User: A tryptophan sits in a loop of my target, a PRC-barrel domain containing protein, beside strands bearing charged side chains. I have a 75-residue helical minibinder for that site.

Target: MAHTQPPIRYAPAVGELVWDRAGKRVGEVMDDQWSRYQLRLPGGGIEWHAAPADIRPATRAEVLAARVAAANAESRRRDGHR

Starting binder: SDRYLRAWFDLYVLGREADRKGELSEEERREFARREEAIFRKHGISEKEFNGFEITAEQREVMRAFKAAVEPYLQ

Predicted complex (target, then binder):
Amino acid sequence: MAHTQPPIRYAPAVGELVWDRAGKRVGEVMDDQWSRYQLRLPGGGIEWHAAPADIRPATRAEVLAARVAAANAESRRRDGHR
Amino acid sequence: SDRYLRAWFDLYVLGREADRKGELSEEERREFARREEAIFRKHGISEKEFNGFEITAEQREVMRAFKAAVEPYLQ
């Protein structure tokens, strides 16, 4: 008997913004390796791994917040030492 | 730290082996999962600790160098 394929699994491409449920933060997909993704904070800096089961598409609100945080971090870097 | 990078190196090699096999049977997936668990145990780091580890820029450079060094032998 033919089986119904499971729903298309979420498989973000490099560059997509995802929500990491375990890390409770938005990450940009930098690499996809067997069994895990490598994510980075928008705006650069910290990277970490996440299991595919722990990620989902970031919501509009989450993306906005992440972009604001990245812009604020960039401003602090440009301002340098005070 | 050292534990993280050493686990990462073993996991990278394992992952490249899995990628070269293409589509994995259910038995093959379980075998790779067992090998992955053994790597975590070997280095004294849990999967949760590994996945949560924050990778520094220096560690990313070491990872890139490792990939380049081992790639010819993984072909």
């Amino acid at each position: 008997m033919a089986h119904t394929q499971p729903p298309i699994r979420y498989a973000p491409a490099v560059g997509e913004l995802v929500w990491d449920r375990a890390g409770k933060r938005v990450g940009e997909v930098m690499d996809d390796q067997w069994s895990r993704y490598q994510l980075r904070l928008p705006g650069g800096g910290i990277e970490w791994h996440a299991a595919p089961a722990d990620i989902r598409p970031a919501t509009r609100a989450e993306v906005l917040a992440a972009r604001v945080a990245a812009a604020n971090a960039e401003s602090r870097r440009r301002d340098g030492h005070r | 730290s050292d534990r993280y990078l050493r686990a990462w190196f073993d996991l990278y090699v394992l992952g490249r082996e899995a990628d070269r096999k293409g589509e994995l049977s259910e038995e093959e997936r379980r075998e790779f999962a067992r090998r992955e668990e053994a790597i975590f145990r070997k280095h004294g780091i849990s999967e949760k600790e590994f996945n949560g580890f924050e990778i520094t820029a220096e560690q990313r450079e070491v990872m890139r160098a490792f990939k380049a060094a081992v790639e010819p032998y993984l072909q």

Model: That tryptophan is the target's W34. All structures and outcomes here are computed predictions, with no experimental check.

User: The binder's N51, in helix 3, hydrogen-bonds to target R36 and lies against target H49, pairing with it backbone to backbone. What would you expect N51Q to do to binding?

Model: Probably weaken it. Q51 only grazes target W48 through A51, suggesting that the longer amide cannot fit the same hydrogen-bonding arrangement.

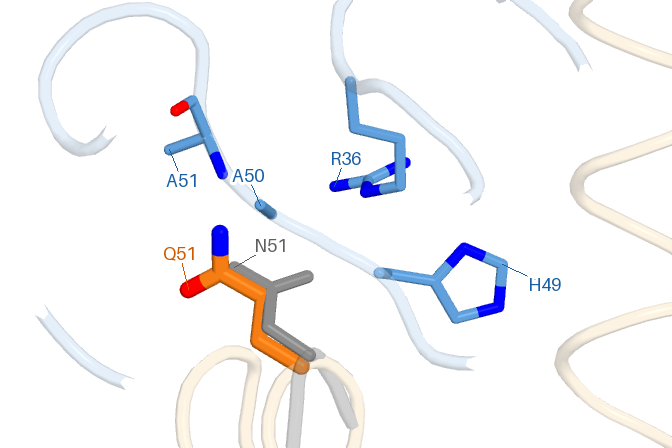
N51Q near target R36 and H49, with the old side chain gray, the new one orange and target residues blue. These views use one predicted model apiece and draw its polar contacts as dashes; the text counts only contacts that most of the models share.

User: The binder's loop residue E54 forms a salt bridge with target R25 and rests on I46. Characterise the effect of E54R.

Model: Unfavourable: predicted binding suffers. The variant has no reliable placement, plausibly because arginine repels R25.

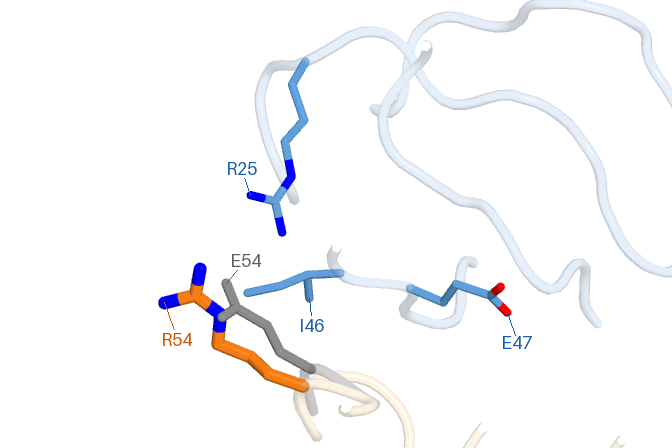
E54R near target R25 and I46.

User: Binder L14 grazes target W34, F32 packs against it, and the binder's E47 pairs with target R36. Are L14F, F32Q and E47R together likely to hurt?

Model: Yes, likely a great deal. No convincing complex emerges. Charge reversal beside R36 is a suspect, but the substitutions cannot be separated.

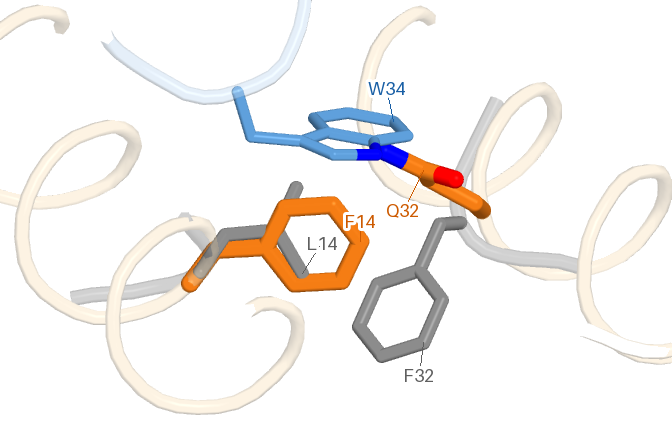
F32Q and L14F near target W34, overlaid on the earlier design's pose.

User: Binder L11 has no steady contact, A18 rests on target W34, and F53 brushes target E47 and W48. Does the L11K, A18G, F53E variant lose affinity?

Model: Yes, much of its predicted affinity is lost. Its docking is uncertain; glycine and the new charges may destabilise the binder's fold.

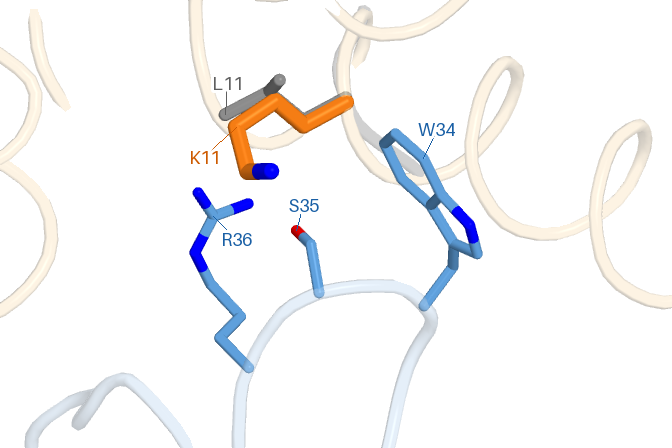
L11K near target W34, S35 and R36, overlaid on the earlier design's pose.

User: Binder L24 grazes target W34; E36 contacts W34, S35 and R36; F50 packs against R36 and H49. Does combining L24Y, E36S and F50V impair binding?

Model: Yes, severely, in the prediction. No dependable pose remains, perhaps because R36 loses both an acid and an aromatic neighbour.

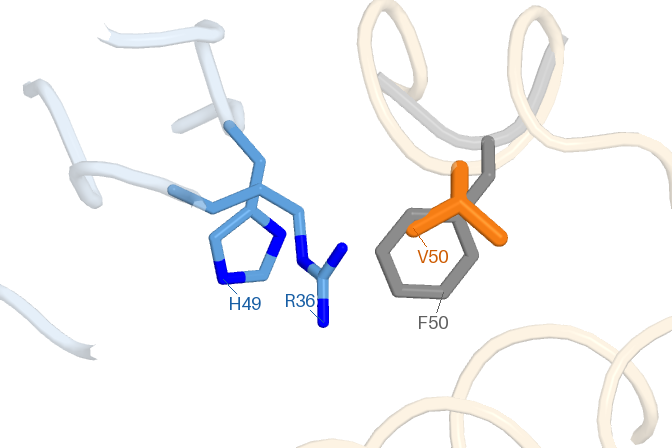
F50V near target R36 and H49.

User: What would you expect from L11F, D19A and E36K? Binder L11 lacks a steady contact, D19 skims target W34, and E36 bridges to R36.

Model: Probably much weaker binding. The variant finds no clear position. Lysine may repel R36, though its share of the loss is unknown.

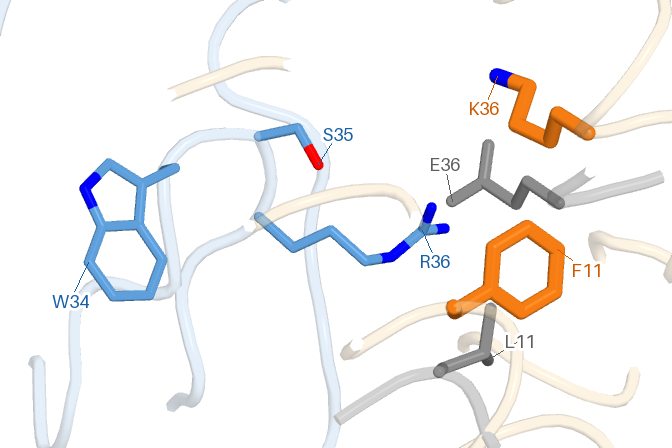
E36K and L11F near target W34, S35 and R36.

User: Characterise L11F with E47L and I55A. The binder's E47 pairs with target R36, while its loop residue I55 lies across target Q38 and E47 through H49, bonding backbone to backbone with target E47.

Model: Very unfavourable: modelled binding suffers greatly. The pose is unresolved, possibly because a salt bridge and broad packing are removed together.

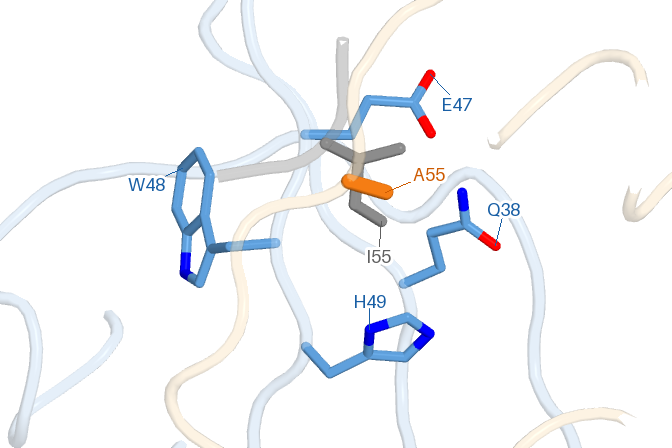
I55A near target Q38, E47, W48 and H49.

User: Binder N51, F53 and E54 line the target's strand around W48, also reaching R36 and R25. Are N51S, F53V and E54M likely to hurt?

Model: Yes, likely badly. There is no trustworthy placement. Serine may fall short of R36, and methionine offers R25 no charge.

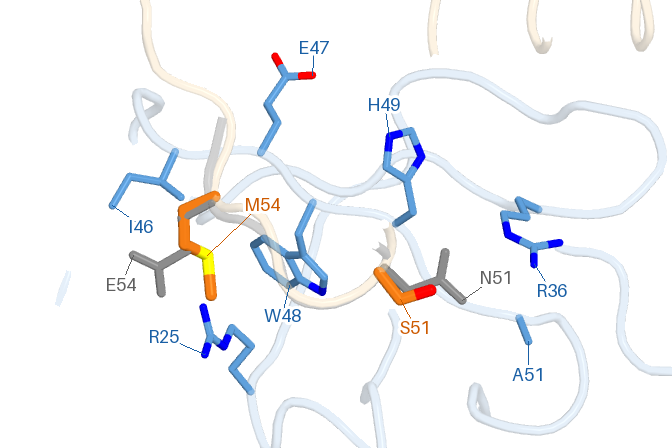
E54M and N51S near target R25, R36 and I46 through H49.

User: Binder F32, in helix 2, packs against target W34. Does the F32Y variant lose affinity?

Model: No, predicted affinity is about the same. Tyrosine also lies against W34, its hydroxyl apparently adding nothing. The starting binder remains the best design so far.

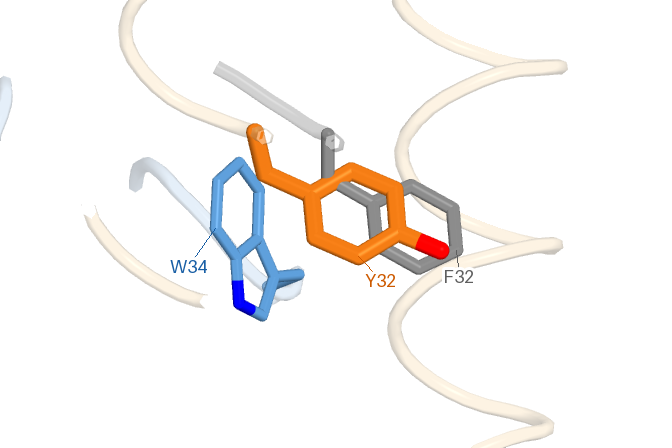
F32Y beside target W34.

User: Does F32M, at that same contact with W34, impair binding?

Model: No, modelled binding is essentially intact. Methionine keeps the contact, although binder I55 leaves target Q38. Nonpolar bulk seems sufficient here, but F32 stays.

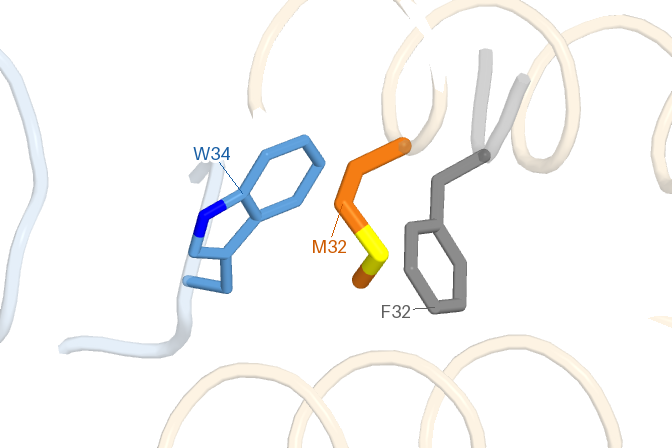
F32M beside target W34.

User: Binder D19 skims target W34, while N51 and I55 pair with the target's strand. What would you expect from D19R, N51T and I55K?

Model: Probably far weaker binding. No credible pose appears; disturbing both ends of that pairing could explain it.

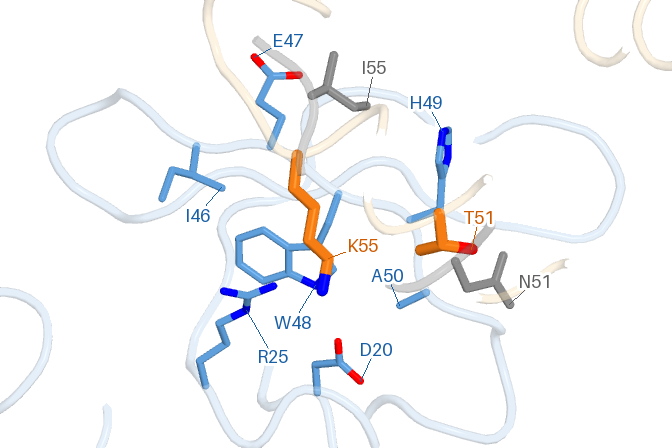
I55K and N51T near target R25 and I46 through H49, overlaid on the earlier design's pose.

User: Binder F53 only brushes target E47 and W48. Characterise F53W.

Model: Neutral: predicted binding hardly changes. Tryptophan touches them just as lightly, so the larger ring seems to offer little, and F53 stays.

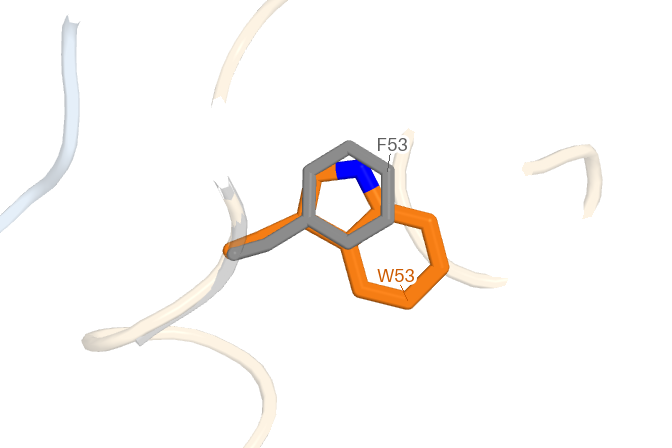
F53W, with no target residue close enough to draw.

User: Binder R60, in helix 4, hydrogen-bonds to the target's G45 backbone and packs against target E47, forming a salt bridge. Is R60K likely to hurt?

Model: No, it should actually help, and this becomes the best design so far. Lysine keeps both interactions with E47 but drops the G45 bond, so the contacts do not explain the gain.

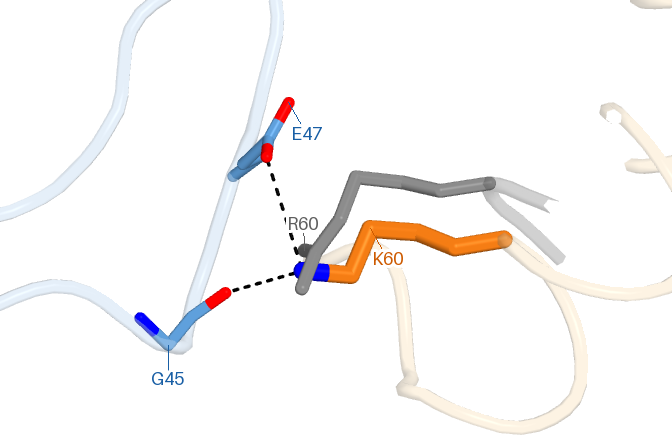
R60K near target G45 and E47.

User: Binder L11 still has no steady contact, L24 now packs against target W34, and F53 brushes the strand. Does adding L11H, L24F and F53V lose affinity?

Model: Yes, predicted affinity drops sharply. The complex is poorly defined, perhaps because the binder's own packing is disturbed.

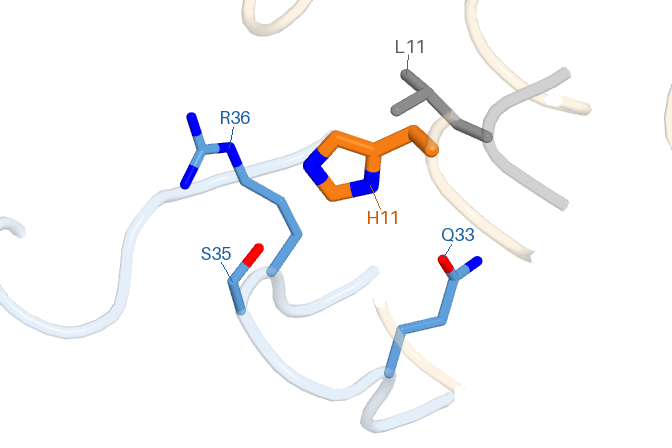
L11H near target Q33, S35 and R36.

User: Binder Y4 hydrogen-bonds and packs with target H49, N51 holds R36 and H49, and E54 pairs with R25. Does combining Y4H, N51Q and E54Y impair binding?

Model: Yes, modelled binding is heavily impaired. No firm pose is found. N51Q is already unfavourable alone, and losing the acid may compound it.

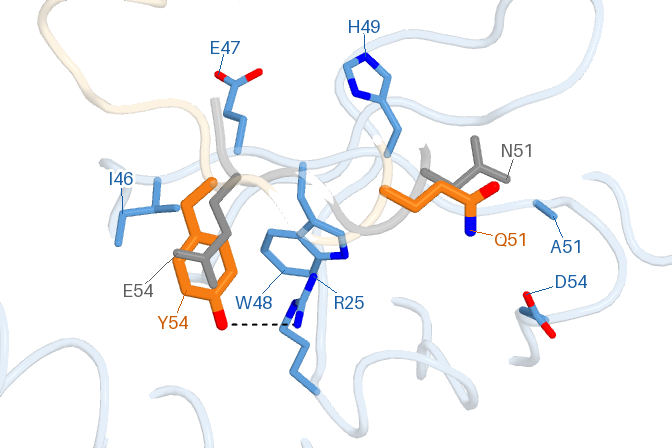
N51Q and E54Y near target R25 and I46 through H49.

User: Binder W8 grazes target H49, D19 now has no steady contact, and E36 bonds to target S35 and R36. What would you expect from W8Y, D19Q and E36D?

Model: Probably stronger binding, so all three carry forward. Y8 packs against H49 as binder Y4 stops doing so. Q19 hydrogen-bonds to target D32's side chain and backbone and rests on W34. D36 keeps both partners, and binder F40 now meets R36. An amide plausibly suits D32 better than another acid, but no substitution can take sole credit.

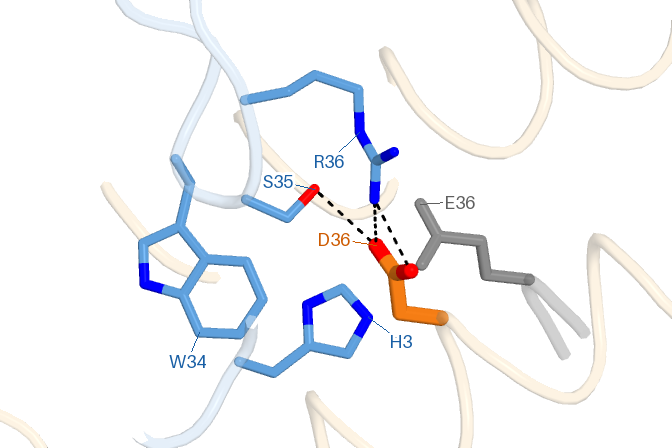
E36D near target W34, S35 and R36.

User: Binder E54 still pairs with target R25 and rests on I46. Characterise E54V.

Model: Very unfavourable: predicted binding suffers greatly. Valine keeps the I46 contact but loses the salt bridge, and binder Q19 loses its hold on W34 and the D32 side chain. As with E54R, the missing negative charge seems to matter.

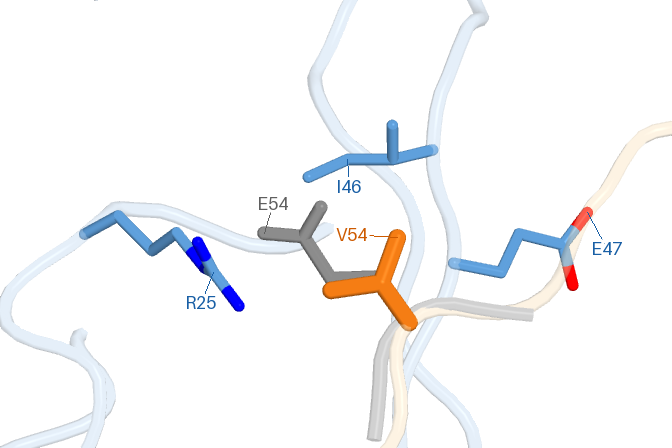
E54V near target R25 and I46.

User: Binder M63, in helix 4, has no steady target contact. Is M63L likely to hurt?

Model: No, it should help, and it is kept. Leucine makes no steady contact either, but binder Y8 now hydrogen-bonds to target Q33 and Q38 and packs against Q38. Binder Y4 loses its bond to H49, and I55 leaves W48. The effect may be indirect, through helix packing.

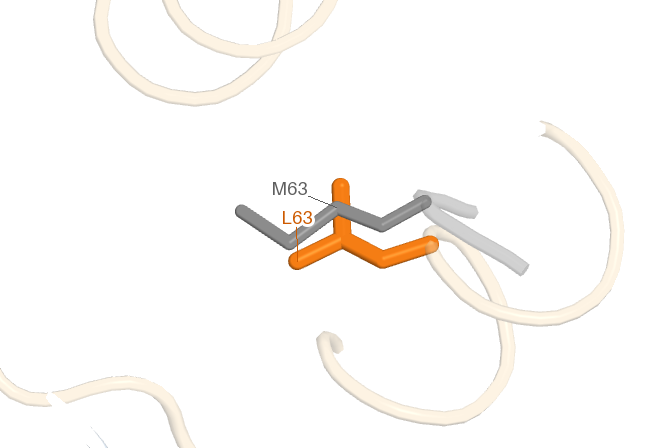
M63L, with no target residue close enough to draw.

User: Which design comes out best, and what does this target want?

Model: The design carrying W8Y, D19Q, E36D, R60K and M63L has a confidently modelled interface and far better predicted binding than the start.

Final binder: SDRYLRAYFDLYVLGREAQRKGELSEEERREFARRDEAIFRKHGISEKEFNGFEITAEQKEVLRAFKAAVEPYLQ

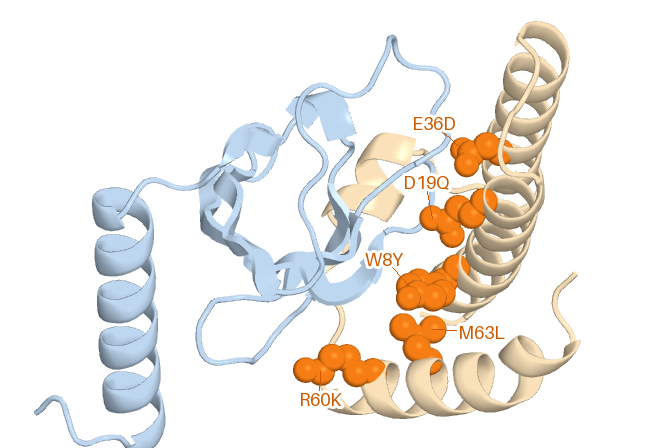
The final complex, with the target pale blue, the binder pale orange and substituted side chains as orange spheres.

The predictions favor covering target W34 with binder A18, Q19, L24 and a bulky residue at 32, where phenylalanine, tyrosine or methionine serves. Around target R36 they favor acids at binder 36 and 47 and aromatic rings at 40 and 50, though none is tested alone.

Along the target's strand, they favor asparagine at binder 51, glutamate at 54 facing R25, and lysine at 60 facing target E47, with I55 pairing backbone to backbone. In helix 1, binder Y8 meets target Q33, Q38 and H49, while R16 and Q19 engage D31 and D32. Leucine is preferred to methionine at binder 63, despite making no steady contact.

The clearest things to avoid are lengthening binder N51 and removing the acid at 54. Positive charges facing R36 and replacements of binder L11 or I55 also look risky, though that evidence comes only from combined substitutions.